Target (single domain-containing protein from Bruchini, the seed beetles): MGAFVYLLFILATVHFSTAYQEIIPNDPKVNNDPQYHCNTNEKGIGGLANNQTIRIKGDCAEATCKDDKQIIITGCSPVGPPPGCTVLPGDMKKPFPECCFIIACA
Starting binder (a minibinder of 87 residues): QSVSDWNFSPELKRIVRNIVREKRAEGKEELDRDDLRELLRQIEEKFPNDDDEHAAFIKMLLRSALRGGSPGIEIEFLEENFPKLFQ

Predicted starting complex, target first:
Amino acid sequence: MGAFVYLLFILATVHFSTAYQEIIPNDPKVNNDPQYHCNTNEKGIGGLANNQTIRIKGDCAEATCKDDKQIIITGCSPVGPPPGCTVLPGDMKKPFPECCFIIACA
Amino acid sequence: QSVSDWNFSPELKRIVRNIVREKRAEGKEELDRDDLRELLRQIEEKFPNDDDEHAAFIKMLLRSALRGGSPGIEIEFLEENFPKLFQ
């Protein structure tokens, strides 16, 4: 229990601090076109083919249509730094994740 | 290019200042998640595309906060990092 738990904790803290994912549901009423596997009116996405990934317009984030019809949104890490941290801007013209801001702490 | 030197459009300043002033008048020190959703909605209405790079960045910050489990954004954080929003 102890060593295995420490290993899992270490892996969790090292590997996954730079991006956030959310899931939005497929809405089959948005579009009848058979070329689209996922459909949504959210975030300006529209229709997606199975396994298609697109940049979300106006955001440093991507949408991926999964085989089970979930739409996975992957974006920059959440804002919420402790005192003494500053925001360094990203470049919105670059692809995700290069467009993300950076939190710089002392 | 420091964010503290960014000049913001008058429309963006007005949107942010109005919400911050309203919430400070309620005695709040932070914008909670509902406040952030309303702020984002108003900015998206006036800045629906990426032509204003500074507004696009603010929208990205708000979206990132809302994706996470953060309870909100402290008003002092905004004032310290984006002072010209409040000038």
């Amino acid at each position: 229990m102890g060593a295995f738990v420490y290993l899992l904790f270490i892996l969790a803290t090292v590997h996954f601090s730079t991006a956030y994912q959310e899931i939005i549901p497929n809405d089959p009423k948005v579009n009848n076109d058979p070329q689209y596997h996922c459909n949504t009116n959210e975030k300006g996405i529209g229709g997606l083919a199975n396994n298609q990934t697109i940049r979300i317009k106006g955001d440093c984030a991507e949408a991926t249509c999964k085989d089970d019809k979930q739409i996975i949104i992957t974006g920059c890490s959440p804002v919420g730094p402790p005192p003494g941290c500053t925001v360094l801007p990203g470049d919105m013209k670059k692809p995700f994740p290069e467009c993300c801001f950076i939190i710089a702490c002392a | 290019q420091s964010v503290s030197d960014w000049n913001f459009s008058p429309e963006l300043k007005r949107i942010v200042r109005n919400i911050v002033r309203e919430k400070r008048a309620e005695g709040k020190e932070e914008l909670d998640r509902d406040d952030l959703r309303e702020l984002l909605r108003q900015i998206e209405e006036k800045f629906p595309n990426d032509d204003d790079e500074h507004a696009a960045f603010i929208k990205m910050l708000l979206r990132s906060a809302l994706r996470g489990g953060s309870p909100g954004i402290e008003i002092e954080f905004l004032e310290e990092n984006f002072p010209k929003l409040f000038q």

All the poses and binding outcomes below were computed by a model; none was measured at the bench.

The target site combined several surfaces. A loop rich in proline and glycine ran from P78 to G84, followed by a strand with T86 and V87. P89, M92 and F101 added greasy surface nearby. K43 and D59 supplied opposite charges, and Y20 offered an aromatic ring at the edge. The starting binder had no dependable predicted placement on this surface, so its contacts could not be read. Each variant was compared with the baseline, meaning the best design up to that point.

### Variant 1: Q1->F and F57->V

Q1->F changed the loop at the binder's start, and F57->V changed helix 3. Note: the pair was expected to weaken the complex with the target, and the baseline stayed as it was. Neither design had a reliable pose, so contacts could not explain the result. One possible factor was size: valine is smaller than phenylalanine and has no aromatic ring to offer a greasy surface.

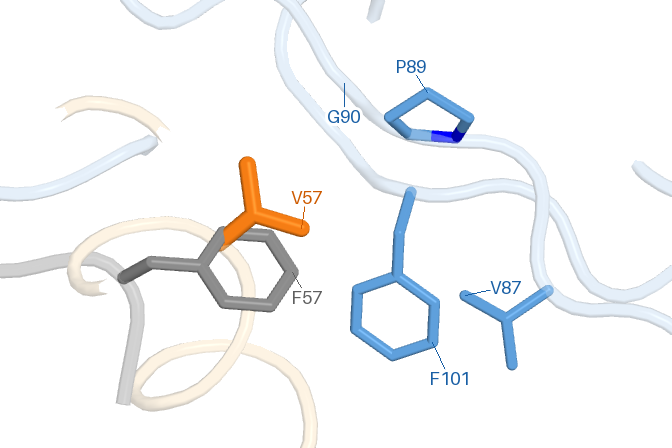
F57->V, with the old side chain in gray and the new one in orange, beside target residues V87, P89, G90 and F101 in blue. Only one of the repeated predictions is pictured each time, with dashes for its possible hydrogen bonds; the description keeps to bonds found in a majority of the models.

### Variant 2: Q1->M and R63->Q

Q1->M altered the same starting loop, and R63->Q altered helix 3. Bottom line on the pair: poorer predicted binding, so the baseline was kept. The contacts were again unreadable before and after. R63->Q removed a positive charge, which may have mattered on a target surface that includes the acidic D59.

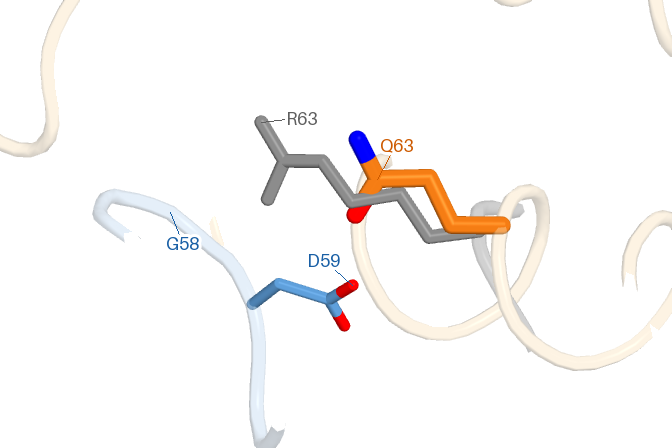
R63->Q near target residues G58 and D59.

### Variant 3: D50->E and L61->E

D50->E lengthened an acidic side chain in a binder loop, while L61->E put a charge in place of a greasy side chain on helix 3. The affinity flag, as predicted, was down, and the baseline did not change. No trustworthy pose showed what either residue touched. The likelier problem was L61->E, since a charged group is poorly suited to greasy surroundings, but the pair was not separated.

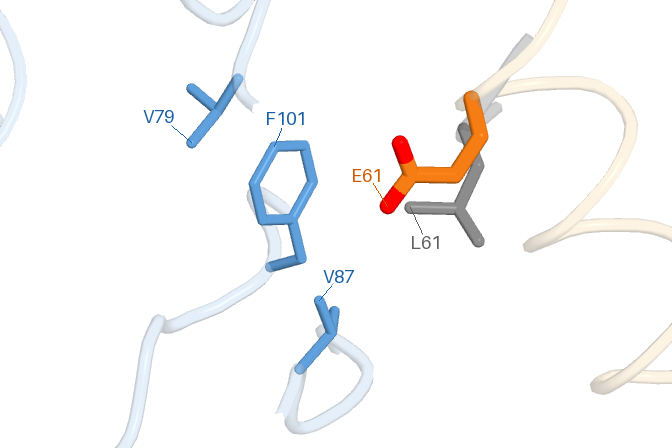
L61->E near target residues V79, V87 and F101.

### Variant 4: M60->Y and G68->M

M60->Y was on helix 3, and G68->M was in the loop after it. The two substitutions were predicted to leave the binder's hold on the target looser than the baseline's, so they were dropped. With no dependable placement for either design, the contacts gave no reason. Both new side chains were bulkier than the old ones, and crowding was a possibility.

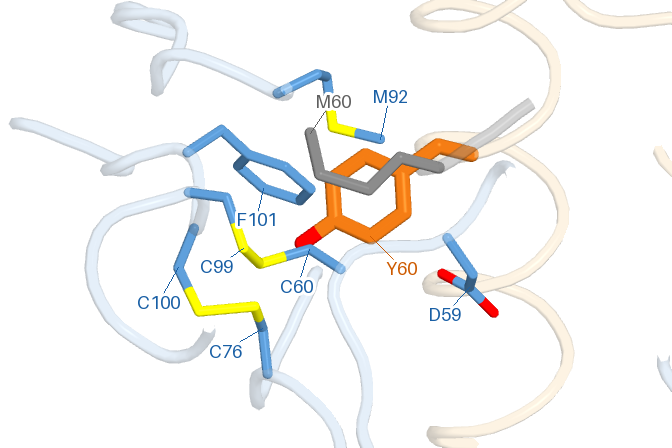
M60->Y near target residues D59, C60, M92 and F101.

### Variant 5: G72->Y and E74->Y

Both substitutions fell in the loop between helices 3 and 4, replacing a glycine and an acid with tyrosines. Following them, the binder was predicted to bind the target far more tightly, and the variant became the baseline. It also had a readable pose. Y72 rested against G80, and its side chain hydrogen-bonded to that residue's backbone. Y74 lay against P81, P82 and P83. Aromatic rings generally suit proline surfaces, which probably helped, though the gain belonged to the pair.

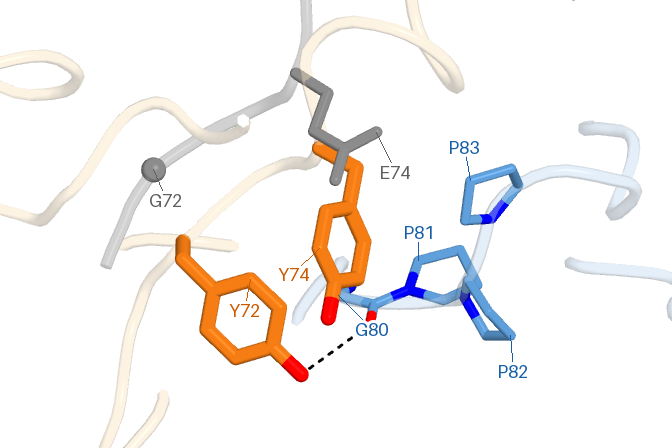
G72->Y and E74->Y near target residues G80, P81, P82 and P83.

### Variant 6: A65->F and F82->A

A65->F enlarged a small residue on helix 3, and F82->A shrank a large one in the loop near the binder's end. Note: the pair was expected to weaken the complex severely, and the baseline was retained. There, A65 had only grazed V79, while F82 had sat against V87. The variant had no reliable pose. Losing the greasy ring opposite V87 was a plausible cause, but a bulky residue at 65 could also have interfered.

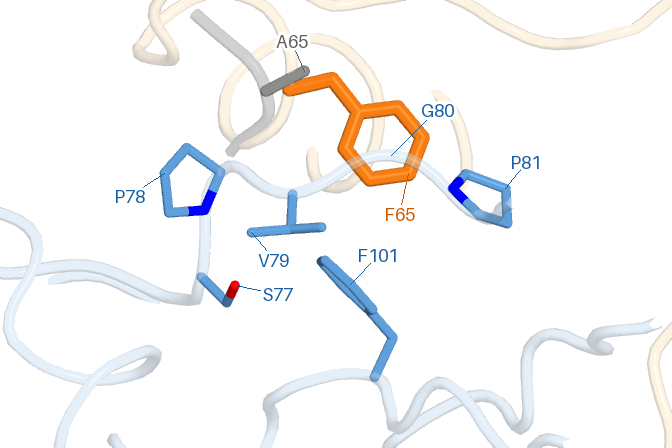
A65->F near target residues S77, P78, V79 and F101.

### Variant 7: R67->N and F77->W

R67->N was on helix 3, and F77->W was on helix 4. Bottom line on the pair: improved predicted binding, and it became the baseline. R67 had touched Y20 and G75 and formed a salt bridge with D59; N67 kept only the Y20 contact. R63 now formed the salt bridge with D59, but lost its side chain's hydrogen bond to the backbone of G58. W77 kept F77's contacts with P81, C85 and V87, reached P82 and P83, and added a side-chain hydrogen bond to the backbone of C85. Tryptophan's larger, partly polar ring system probably suited this spot, although the pair was not separated.

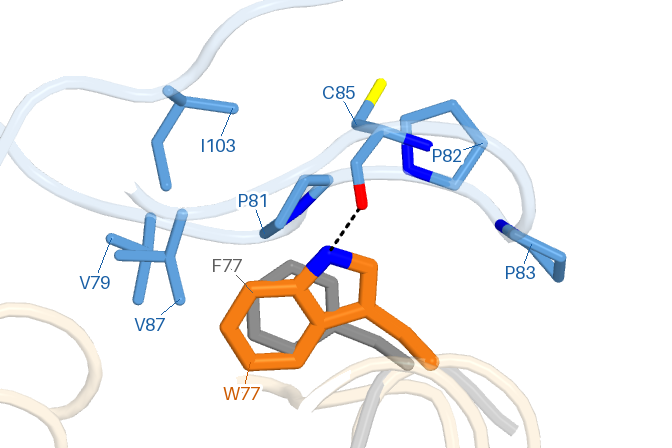
F77->W near target residues P81, P82, P83, C85 and V87.

### Variant 8: S2->N and E30->M

Both substitutions were in binder loops, S2->N near the start and E30->M farther along. The predicted affinity flag was up, and the variant became the baseline. Neither position had a steady target contact before or after. Elsewhere, N81 regained contact with T86, while Y74 lost P81 and S64 lost a hydrogen bond to the backbone of S77. Those mixed shifts did not explain the gain.

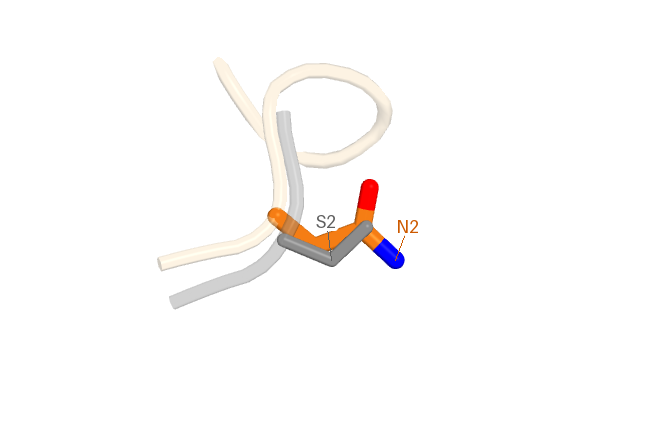
S2->N, with no target residue close enough to be drawn.

### Variant 9: A65->R and Y74->H

A65->R placed a long, charged side chain on helix 3, and Y74->H changed the loop facing the prolines. The pair was predicted to leave the binder's hold on the target much looser than the baseline's, so it was not carried forward. In the baseline, A65 only skimmed V79, and Y74 lay against P82 and P83. The variant lost its dependable pose. Histidine is smaller and more polar than tyrosine, perhaps a poorer match for proline, but A65->R may have shared the blame.

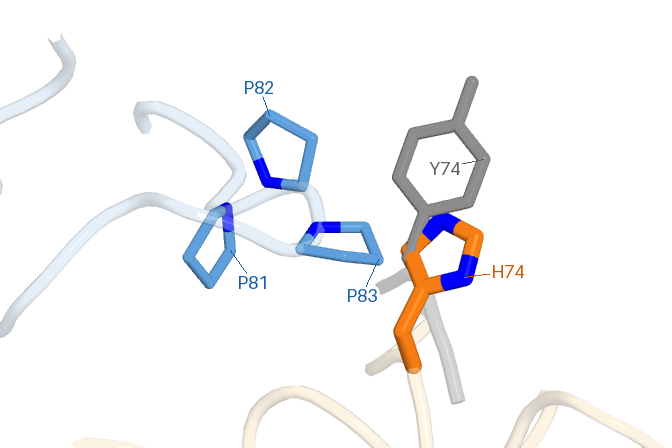
Y74->H near target residues P81, P82 and P83.

### Variant 10: D50->S and N81->D

D50->S removed a charge from a loop, and N81->D added one on helix 4. Following these substitutions, the binder was predicted to bind the target far less tightly, and the baseline stood. D50 had sat beside G58. N81 had touched T86 and V87, and its side chain had hydrogen-bonded to the backbone of C85 and V87. No trustworthy pose remained. An acid cannot replace every hydrogen bond an amide can make, which may explain part of the loss.

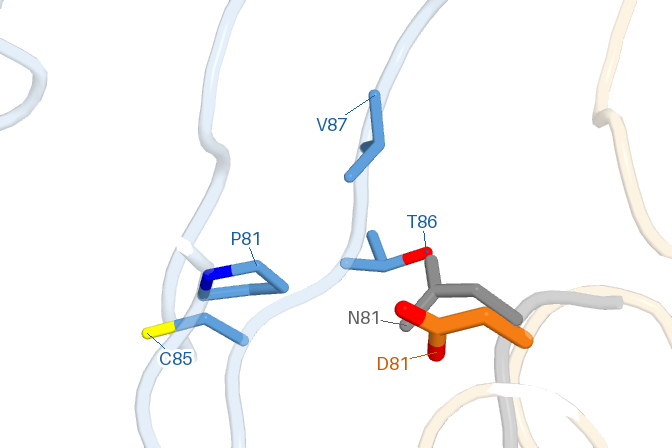
N81->D near target residues P81, C85, T86 and V87.

### Variant 11: D50->E and A56->S

D50->E kept the loop's negative charge on a longer side chain, and A56->S made a small residue on helix 3 polar. Note: the pair was expected to strengthen the complex, and it became the baseline. E50 stayed beside G58, and S56, like A56, made only slight contact with G58. S64 regained its side-chain hydrogen bond to the backbone of S77. That bond may have helped, but the direct contacts of the two changed residues did not account for the gain.

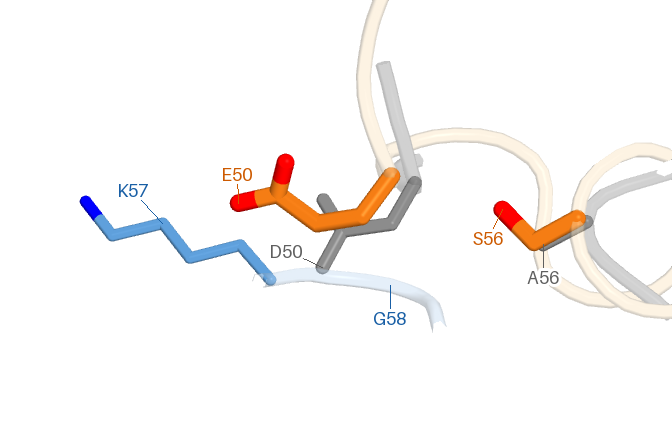
D50->E and A56->S near target residues K57 and G58.

### Variant 12: L61->K and N67->H

Both substitutions were on helix 3. Bottom line on the pair: much poorer predicted binding, with the baseline unchanged. L61 had rested against F101, and N67 against Y20. The variant had no reliable pose to show what replaced those contacts. Putting a charged lysine where leucine met an aromatic ring was a likely weakness, though N67->H could not be cleared.

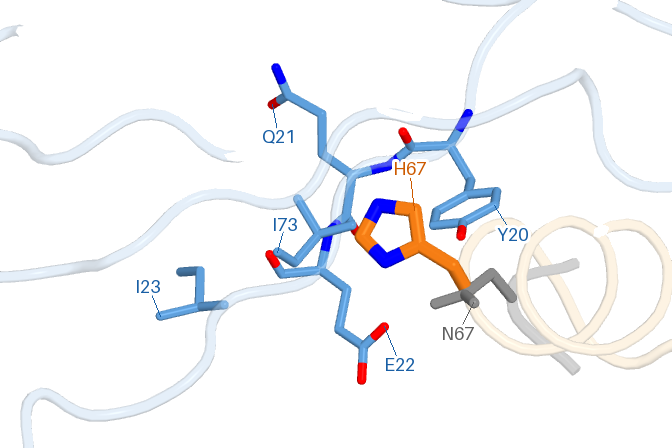
N67->H, laid onto the earlier design's pose, near target residues Y20, Q21 and E22.

### Variant 13: E50->D and W77->I

E50->D shortened the loop acid, and W77->I replaced the large aromatic residue on helix 4. The predicted affinity flag was sharply down, and the baseline was kept. W77 had covered P81, P83, C85 and V87, with its side chain hydrogen-bonded to the backbone of C85. The variant lost its dependable pose. Isoleucine has neither an aromatic ring nor a side-chain hydrogen bond to offer. Aspartate at 50 had been present in earlier baselines, so W77->I was the stronger suspect, not a proven cause.

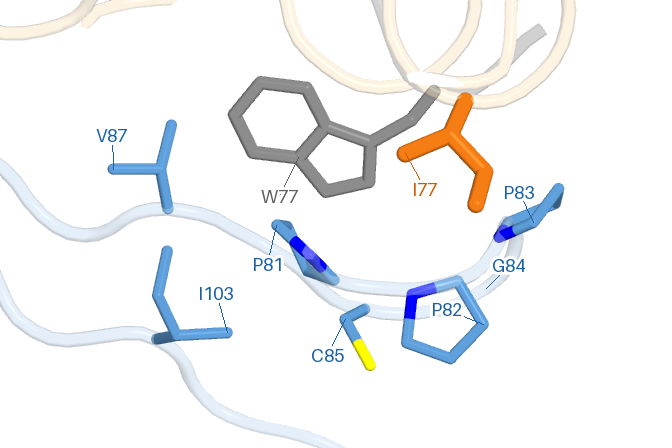
W77->I, laid onto the earlier design's pose, near target residues P81, P83, C85 and V87.

### Variant 14: R63->K and E80->M

R63->K kept a positive charge on helix 3, while E80->M removed a negative one from helix 4. The pair was predicted to leave the binder's hold much looser than the baseline's, and it was set aside. K63 kept the salt bridge with D59 and was no longer close to the like-charged K43. E80 had touched P83 and hydrogen-bonded through its side chain to the backbone of G84; M80 made no steady contact. The loss of that polar link was a reasonable explanation, but not an isolated one.

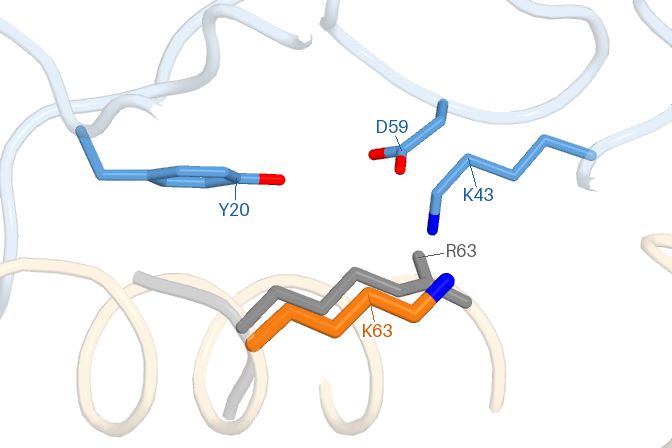
R63->K near target residues Y20, K43 and D59.

### Variant 15: A65->G and E76->F

A65->G trimmed a small residue on helix 3, and E76->F put a large aromatic one on helix 4. Following the pair, the binder was predicted to bind the target far less tightly, so the baseline remained. G65 still brushed V79, and F76 still met P83, as E76 had. L61 and I73 gained contact with V79, but Y74 lost P82 and P83. The bulk of F76 may have disturbed Y74, though the contacts did not settle it.

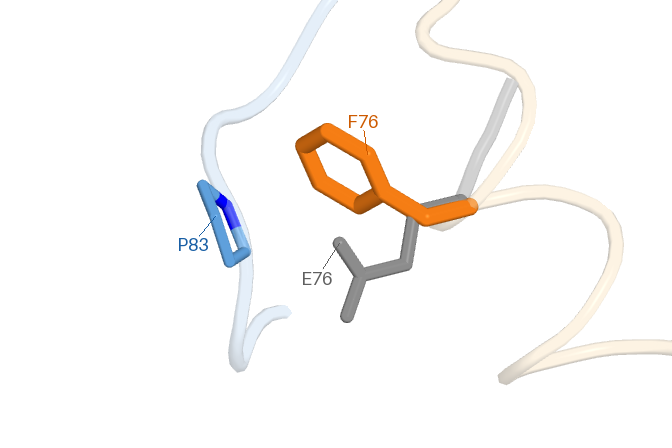
E76->F near target residue P83.

### Variant 16: R63->L and N67->W

Both substitutions were on helix 3, one removing a charge and the other adding a large aromatic side chain. Note: the pair was expected to weaken the complex severely, and the baseline did not move. R63 had formed a salt bridge with D59 despite lying close to K43, and N67 had rested against Y20. No dependable pose survived. Leucine cannot form a salt bridge, and tryptophan is much larger than asparagine; either change could have contributed.

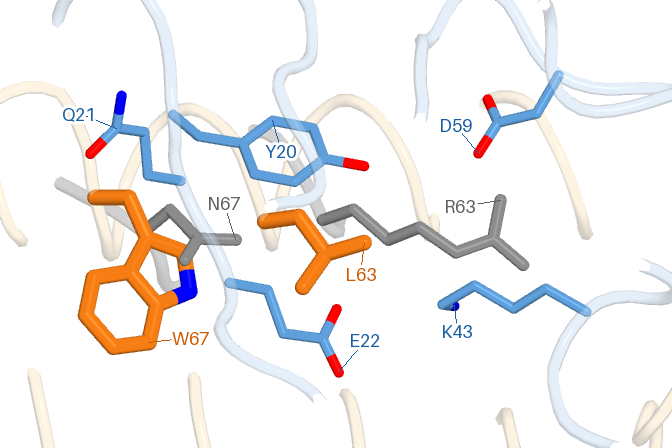
R63->L and N67->W near target residues Y20, K43 and D59.

### Variant 17: S64->Q and N81->L

S64->Q lengthened a polar side chain on helix 3, and N81->L made a polar position on helix 4 greasy. Bottom line on the pair: much poorer predicted binding, and the baseline held. S64 had touched F101 and hydrogen-bonded through its side chain to the backbone of C76 and S77. N81 had made the same kind of bond to C85 and V87. The variant had no reliable pose. Leucine's side chain cannot hydrogen-bond, a likely part of the loss, while glutamine's extra length may also have hurt.

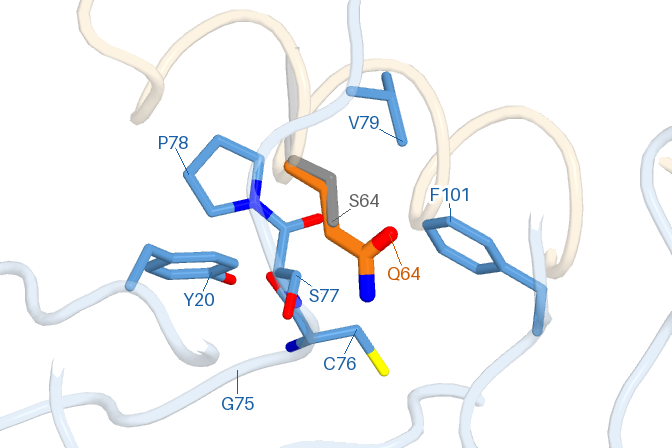
S64->Q, laid onto the earlier design's pose, near target residues C76, S77, V79 and F101.

### Variant 18: N67->R and W77->F

N67->R was on helix 3 and W77->F on helix 4, restoring the starting residue at both positions. The predicted affinity flag was sharply down, and the baseline was kept. R67 still touched Y20, gained a backbone hydrogen bond to it and took over the salt bridge with D59 from R63. F77 kept P81, C85 and V87 and reached I103, but lost P83 and the hydrogen bond to C85. S64 also lost its bond to C76. The missing polar link at 77 may have outweighed the new contacts, but the pair left this open.

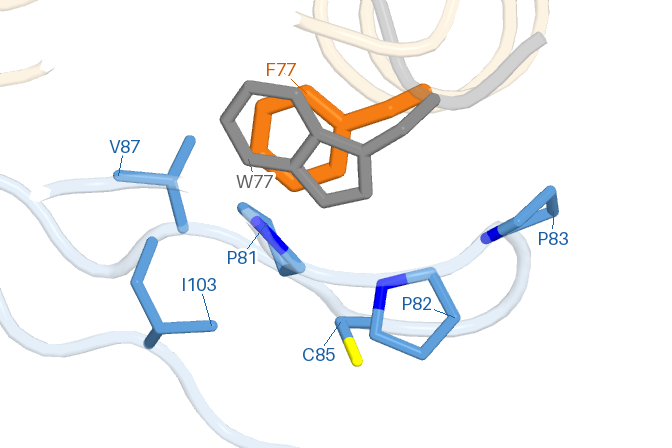
W77->F near target residues P81, P83, C85, V87 and I103.

### The final design

The best design was the baseline set by D50->E with A56->S, which also carried G72->Y, E74->Y, R67->N, F77->W, S2->N and E30->M. It was predicted to bind far better than the starting binder.

Final binder: QNVSDWNFSPELKRIVRNIVREKRAEGKEMLDRDDLRELLRQIEEKFPNEDDEHASFIKMLLRSALNGGSPYIYIEWLEENFPKLFQ

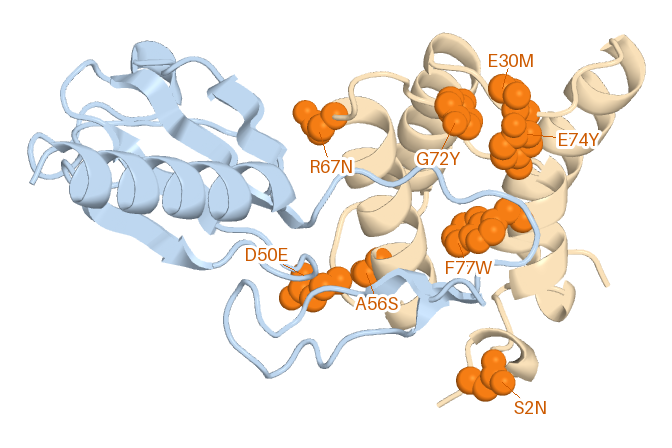
The whole final complex, with the target in pale blue, the binder in pale orange and the side chains that differ from the start as orange spheres.

### What this target wants from a binder

The predictions favored broad aromatic cover over the proline loop and the strand beside it. Tryptophan at 77 and tyrosine at 74 filled that role, with F82 against V87. Phenylalanine at 77 worked in an early baseline, but returning to it later came with a large loss. Y72 arrived with Y74, yet made no listed contact in the final pose, so its own value was unclear.

Polar side chains were favored where they met the target's backbone: N81 at C85 and V87, S64 at C76 and S77, and E80 at G84. On helix 3, the predictions favored greasy residues at 57, 60 and 61, close to F101. Both charged replacements at 61 were in losing pairs.

Arginine at 63 suited D59, and a modest asparagine at 67 suited Y20. Lysine at 63 kept the salt bridge but still lost alongside E80->M. Position 50 favored an acid; D50->E lost beside L61->E and gained beside A56->S, a reminder that partners matter. Alanine was the safest choice at 65, where larger residues and glycine all appeared in losing pairs.

The predictions advised against charge at 61, loss of aromatic surface at 74, 77 or 82, and loss of the polar groups at 80 and 81. Because every variant carried two substitutions, these remain leads to test one at a time.